Sequence changes in a minibinder against a coiled coil protein

The surface that our binder covered lay along two helical stretches of a coiled coil domain-containing protein from Marispirochaeta. It was a long strip of leucines, valines and a tryptophan, bordered by polar residues, many of them lysines.

The target sequence was MKEEDKEKLKSNINSTIDKVDAKLEELKARRKELSGEIRRQIDTRIAELEKKRKELVAQSSEFGKSAGEAARDLSEGLKSALKDLEAGVSAAWKEFRKH

We started from this 94-residue minibinder: GLSAEELIAIYHANFDAFFELLDEIEAEADEKKKEVDYEALDAAYDVFKAVIDEAEKNGATYEELLAKAKEAAEEMAKEYGDIFMKFFEKFKNQ

Structure prediction before any mutation:
């Protein structure tokens, strides 16, 4: 894996984590408007997404220490984790707005 | 095809476009006392994500991906209105 590509990937990972953090914090603040089972369902979703975010941060740290073919292999796992996390955050917002 | 780094950026562009357009539409609706078409916004995110998923699966180039996304936006705009074209422009310009 080229160093230039690795640096671009690291930058994109950090941007995604920052955006996800901001959107999860906003959701936490706004879900207080909900009550009962709906709020509990949203809280469960948030907890799942925070766990995925923590796993992504750990994977990103491992990626940052890696080089060569190992870095390329880790980048495929990071792609999968990032797209899953972003899709999950968007889905949580969709669910919040249904109620 | 697209590398993992490129796909990460493209999926992120869809994520950003969703929230940028959401903020824009909600502000406009508040100012003009209009209802927000959340269904159309949500559909746009899903449609563009599916285009990216297909491009990843098929090993498409970025240019092929953009062409498919534009086609999807134009087709869906016939039913859902301009929100799909607005979403496409935000997605492309990330």
């Amino acid at each position: 894996m080229k160093e230039e590509d690795k640096e671009k990937l690291k930058s994109n990972i950090n941007s995604t984590i920052d955006k996800v953090d901001a959107k999860l914090e906003e959701l936490k603040a706004r879900r207080k408007e909900l009550s009962g089972e709906i709020r509990r369902q949203i809280d469960t979703r948030i907890a799942e997404l925070e766990k995925k975010r923590k796993e992504l941060v750990a994977q990103s740290s491992e990626f940052g220490k890696s080089a060569g073919e190992a870095a390329r292999d880790l980048s495929e796992g990071l792609k999968s984790a990032l797209k899953d996390l972003e899709a999950g955050v968007s889905a949580a917002w969709k669910e919040f707005r249904k109620h | 095809g697209l590398s993992a780094e490129e796909l990460i950026a493209i999926y992120h562009a869809n994520f950003d476009a969703f929230f940028e357009l959401l903020d824009e539409i909600e502000a406009e609706a508040d100012e003009k006392k209009k209802e927000v078409d959340y269904e159309a916004l949500d559909a746009a995110y899903d449609v563009f994500k599916a285009v990216i998923d297909e491009a990843e699966k098929n090993g498409a180039t970025y240019e092929e991906l953009l062409a498919k996304a534009k086609e999807a936006a134009e087709e869906m705009a016939k039913e859902y209105g301009d929100i799909f074209m607005k979403f496409f422009e935000k997605f492309k310009n990330q």

All structures and binding effects here were predictions, and they could be mistaken. The binder met the target with its first two helices. Each candidate carried mutations in the binder and was compared with the reference, the best design up to that point.

We began with Y11R, and predicted affinity decreased sharply. The tyrosine, on the first helix, had rested against the target's K83. With arginine, no binding pose could be placed reliably. Putting a positive charge beside a lysine was a plausible cause.

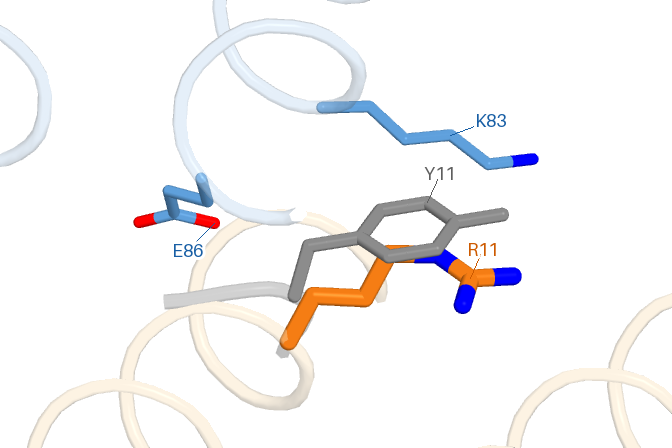
Y11R with target K83 and E86; in close-ups, the old side chain is gray, the new one orange and the target's residues blue. The close-ups each come from a single predicted structure, whose polar contacts are dashed; the description keeps to bonds found in a majority of the models.

F15R also brought a large decrease in predicted affinity. This phenylalanine, further along the same helix, had spanned both target stretches, touching K19, V20, E86 and V89. The mutant had no dependable pose, perhaps because a charged group was poorly suited to lying against two valines.

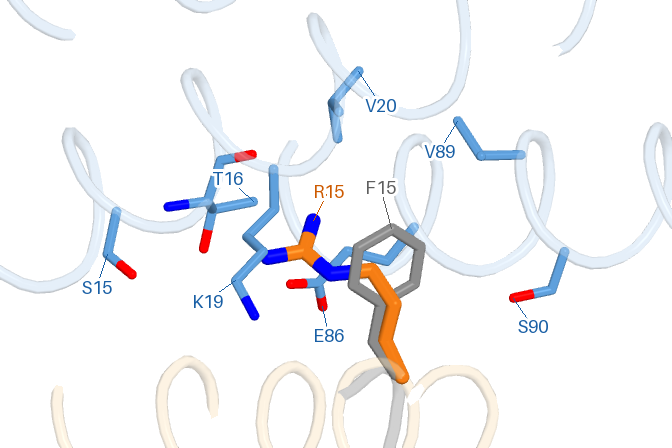
F15R laid onto the reference pose, with target K19, V20, E86 and V89 among the residues drawn.

On the second helix, E56M decreased predicted affinity steeply. The glutamate had formed salt bridges with the target's K79 and K83. Methionine could offer neither lysine a countercharge, which may explain why the complex became uncertain.

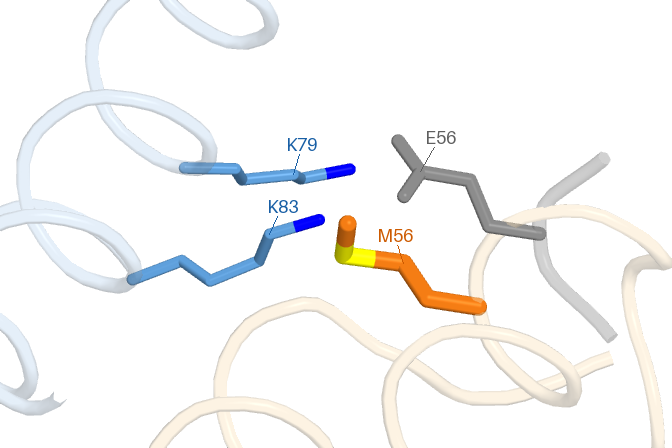
E56M with target K79 and K83.

With A4G+E5Q+D42S, predicted affinity decreased greatly. Binder A4 had touched target S75, E5 had lain against K8 and L9, and D42 had paired with R97. Now the binder sat differently: positions 4 and 5 had no lasting contacts, and S42 hydrogen-bonded to the backbone of target S35. We could not assign that shift to any one mutation.

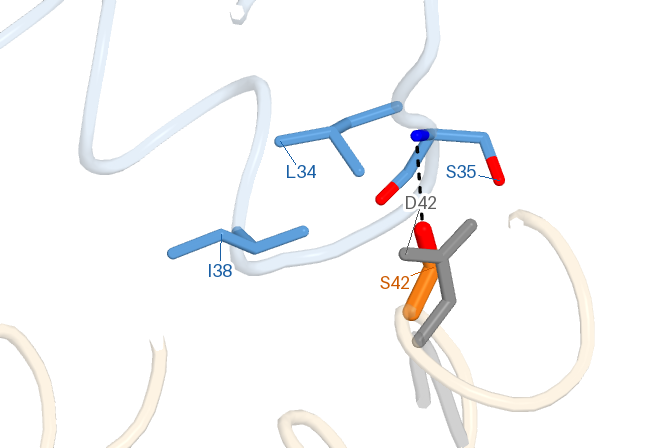
D42S with target L34, S35 and I38, the old binder laid onto the new pose.

Next came F15Y, for which predicted affinity decreased. The ring still met the target's V20, E86 and V89, but lost K19. As tyrosine adds only a hydroxyl, this suggested that the site preferred a wholly nonpolar side chain.

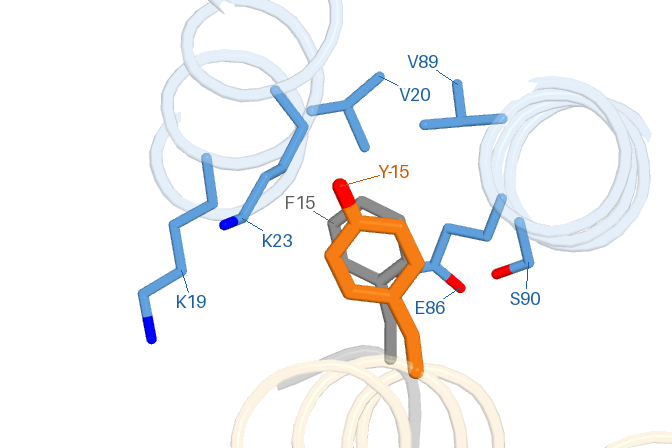
F15Y with target K19, V20, E86, V89 and their neighbors.

I8F produced a large decrease in predicted affinity. The first-helix isoleucine had nestled among the target's L9, K79 and L82, whereas phenylalanine left no credible pose. Both are hydrophobic, so the likely difficulty was the ring's size or shape.

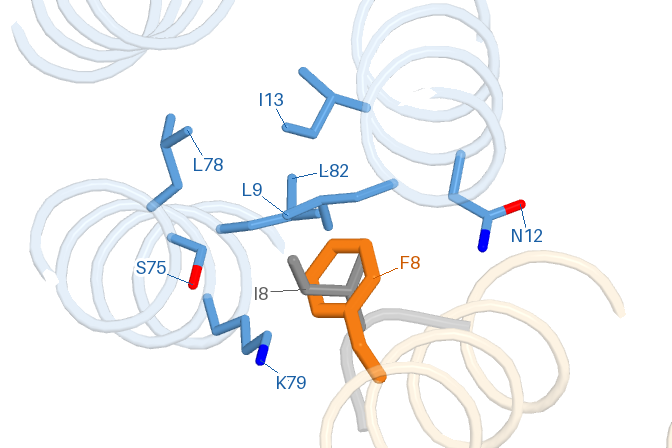
I8F amid target residues including L9, K79 and L82.

Predicted affinity decreased heavily for F15R+E26Y+Y38W. Binder E26 had only grazed target R97, while Y38 had leaned on it. The complex could not be placed with confidence, but F15R had done that alone, so we learned little about the other two mutations.

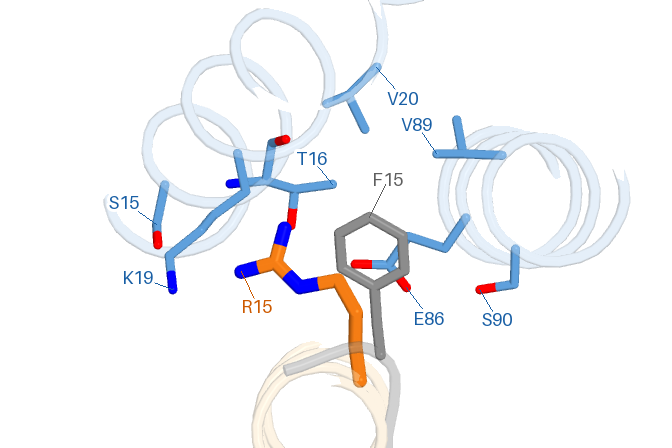
F15R laid onto the reference pose, near target K19, V20, E86 and V89.

For Y45M, on the second helix, predicted affinity decreased. The tyrosine had covered target S90, and methionine found no stable partner. Binder L22 and E26 gained contacts with target R97, but the salt bridges from binder D42 to R97 and from binder D46 to target K94 disappeared. The ring may have helped hold this helix in position.

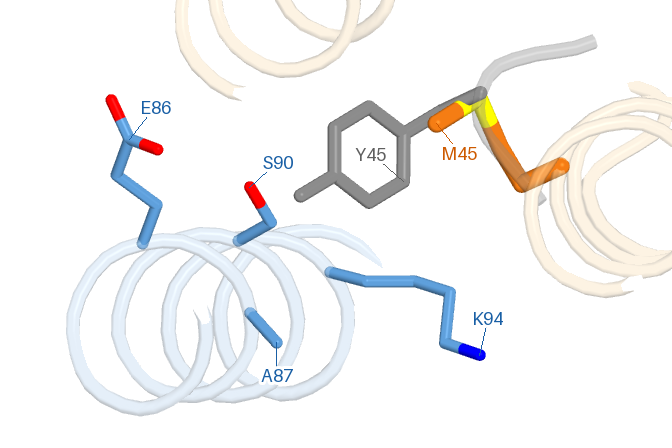
Y45M with target E86, A87, S90 and K94.

We then came to K49S, which increased predicted affinity. The second-helix lysine had touched target A87, while serine made no persistent contact, so the contacts did not explain the gain. Removing a positive charge near a lysine-rich surface was one possibility. This candidate replaced the starting design as the reference.

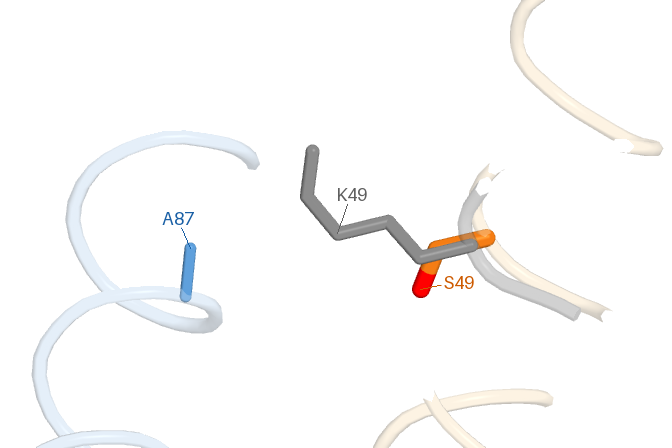
K49S with target A87.

E56R decreased predicted affinity by a wide margin. Arginine put a positive charge where glutamate had bridged target K79 and K83, and no reliable pose emerged. Together with the methionine result, this pointed to a need for the acid itself.

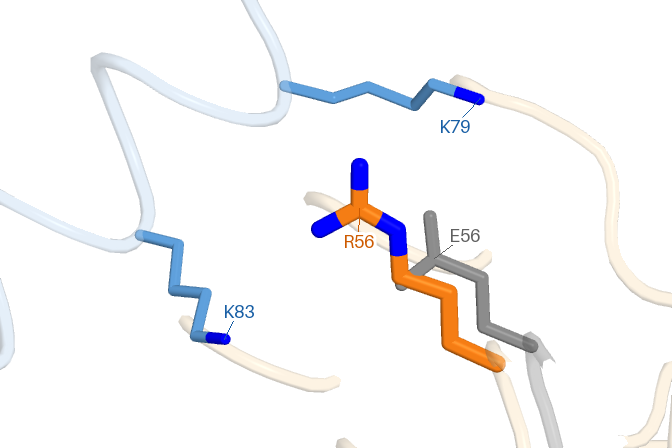
E56R with target K79 and K83.

With L22Q, predicted affinity increased. The first-helix leucine had scarcely reached target R97, but glutamine hydrogen-bonded to it, and binder F18 gained contact with target K94. An amide can accept a hydrogen bond from arginine, which probably suited this polar spot. The reference now carried K49S+L22Q.

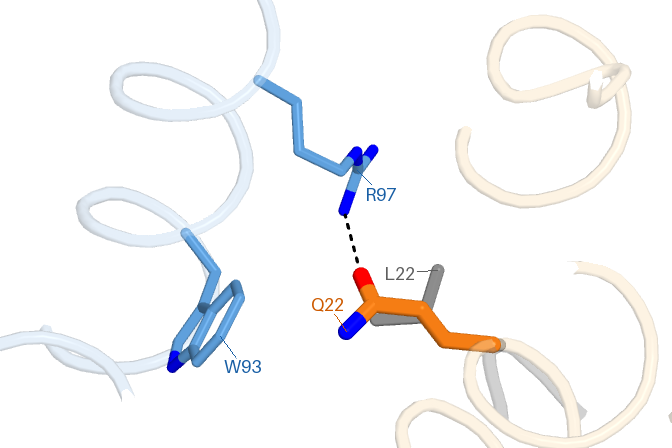
L22Q with target W93 and R97.

The combination Y11L+F18Y+A69M increased predicted affinity. At position 11, leucine gave up a hydrogen bond that tyrosine made to target K83 in the reference, but stayed against that lysine and reached L82. At 18, tyrosine kept target S90 and exchanged contact with K94 for a hydrogen bond to R97. Position 69, on the third helix, had no steady contact before or after. Binder F15 also gained target T16, while binder Y45 lost a hydrogen bond to S90. Better nonpolar packing and the new hydroxyl could both have helped, though neither was isolated. All three mutations joined the reference.

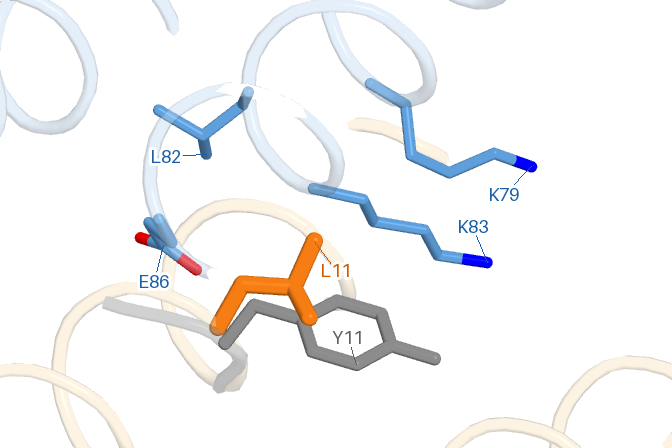
Y11L with target K79, L82, K83 and E86.

A4V+E5Q+Y18N gave a decrease in predicted affinity. Valine added target E76 to the existing S75 contact, and glutamine removed a like-charge pairing with target D5 while keeping K8 and L9. The short asparagine, however, hardly reached target S90 or R97, both of which tyrosine had engaged. That loss may have outweighed any benefit, although the mutations were not separated.

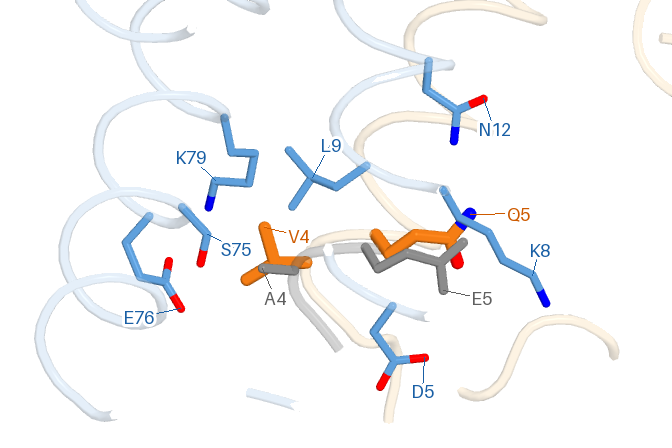
A4V and E5Q with target D5, K8, L9, S75, E76 and nearby residues.

For Y18E+Y38Q+D53P, predicted affinity decreased. Glutamate hydrogen-bonded to target S90 but lost the tyrosine's link to R97, while glutamine at 38 still touched that arginine. Proline removed the salt bridge from binder D53 to target K83, and binder E56 lost its bridge to the same lysine. Proline also tends to disrupt helices, so several causes were possible.

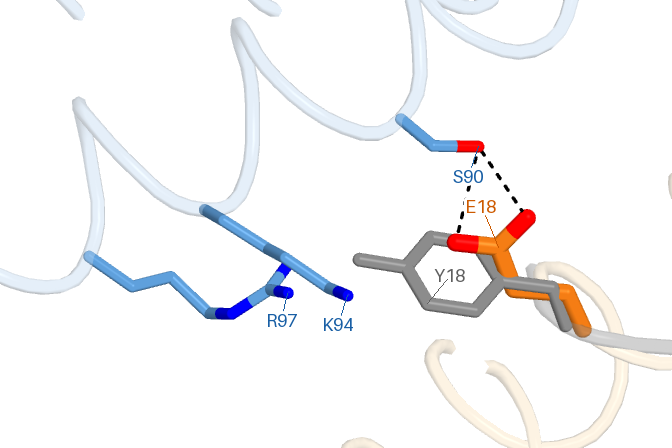
Y18E with target S90, K94 and R97.

Predicted affinity decreased with A9L+H12Q+Y45Q. Leucine made fuller contact with target N12 than alanine had. Glutamine at 12 kept the histidine's hydrogen bond to target T16 and added one to S15, and glutamine at 45 hydrogen-bonded to target S90 in place of ring packing. Meanwhile, binder L11 lost target L82, and binder F15 traded target T16 for K23. The extra hydrogen bonds apparently did not make up for the altered packing.

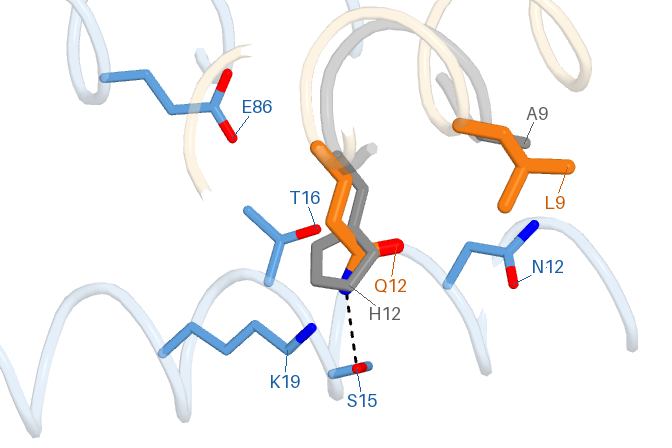
H12Q and A9L with target N12, S15, T16, K19 and E86.

L11K+Y18H+Y38F led to a large decrease in predicted affinity. Histidine preserved the hydrogen bond to target R97 and added one to S90, and phenylalanine lay against R97 as tyrosine had. Lysine at 11, though, lost target L82 and brought a like charge close to K83. Given the Y11R result, it was the leading suspect, although it was never tested alone.

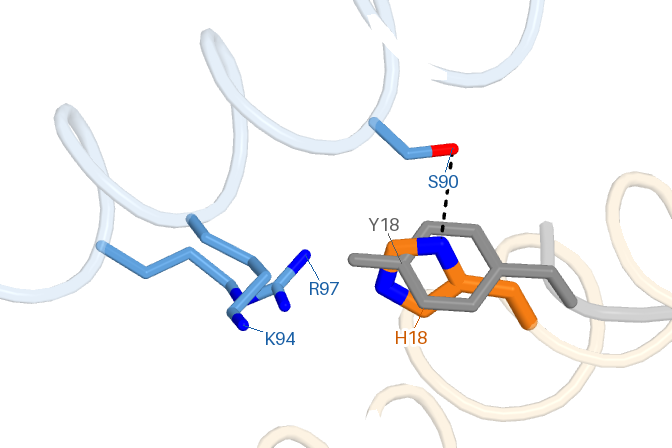
Y18H with target S90, K94 and R97.

The best design overall therefore carried Y11L+F18Y+L22Q+K49S+A69M. Its predicted affinity increased greatly over the start, and its interface was modelled with confidence.

Its sequence was GLSAEELIAILHANFDAYFELQDEIEAEADEKKKEVDYEALDAAYDVFSAVIDEAEKNGATYEELLAKMKEAAEEMAKEYGDIFMKFFEKFKNQ

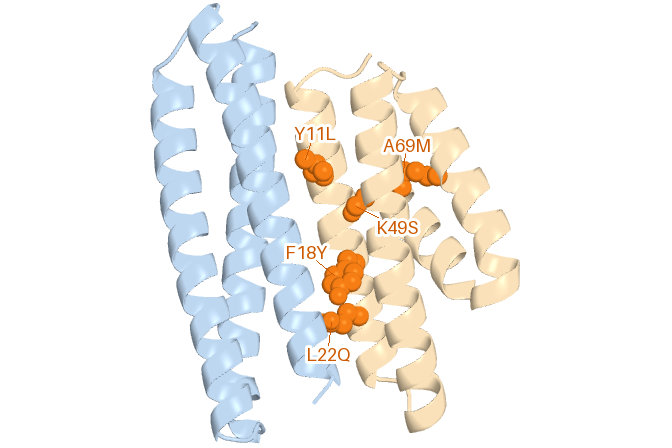
The final complex, with the target pale blue, the binder pale orange and side chains that differ from the start as orange spheres.

So what did this target want from a binder? The predictions favored a well-fitted nonpolar core on the first helix: isoleucine at 8 against target L9 and L82, and phenylalanine at 15 against target V20 and V89. Leucine at 11 extended that core, though it arrived with other mutations. Binder F19, against target V89 and W93, was never varied.

Around the core, they favored partners for the target's positive charges. Glutamate at 56 served K79 and K83, while glutamine at 22 and, less certainly, tyrosine at 18 hydrogen-bonded to R97. Binder D42 and D53 supplied further salt bridges, but were never changed alone. On the second helix, they also preferred tyrosine at 45, over target S90, and serine to lysine at 49.

The things to avoid, by these predictions, were positive charge at 11, 15 or 56, a bulky ring at 8, a hydroxyl on the ring at 15, and loss of the acid at 56 or the ring at 45.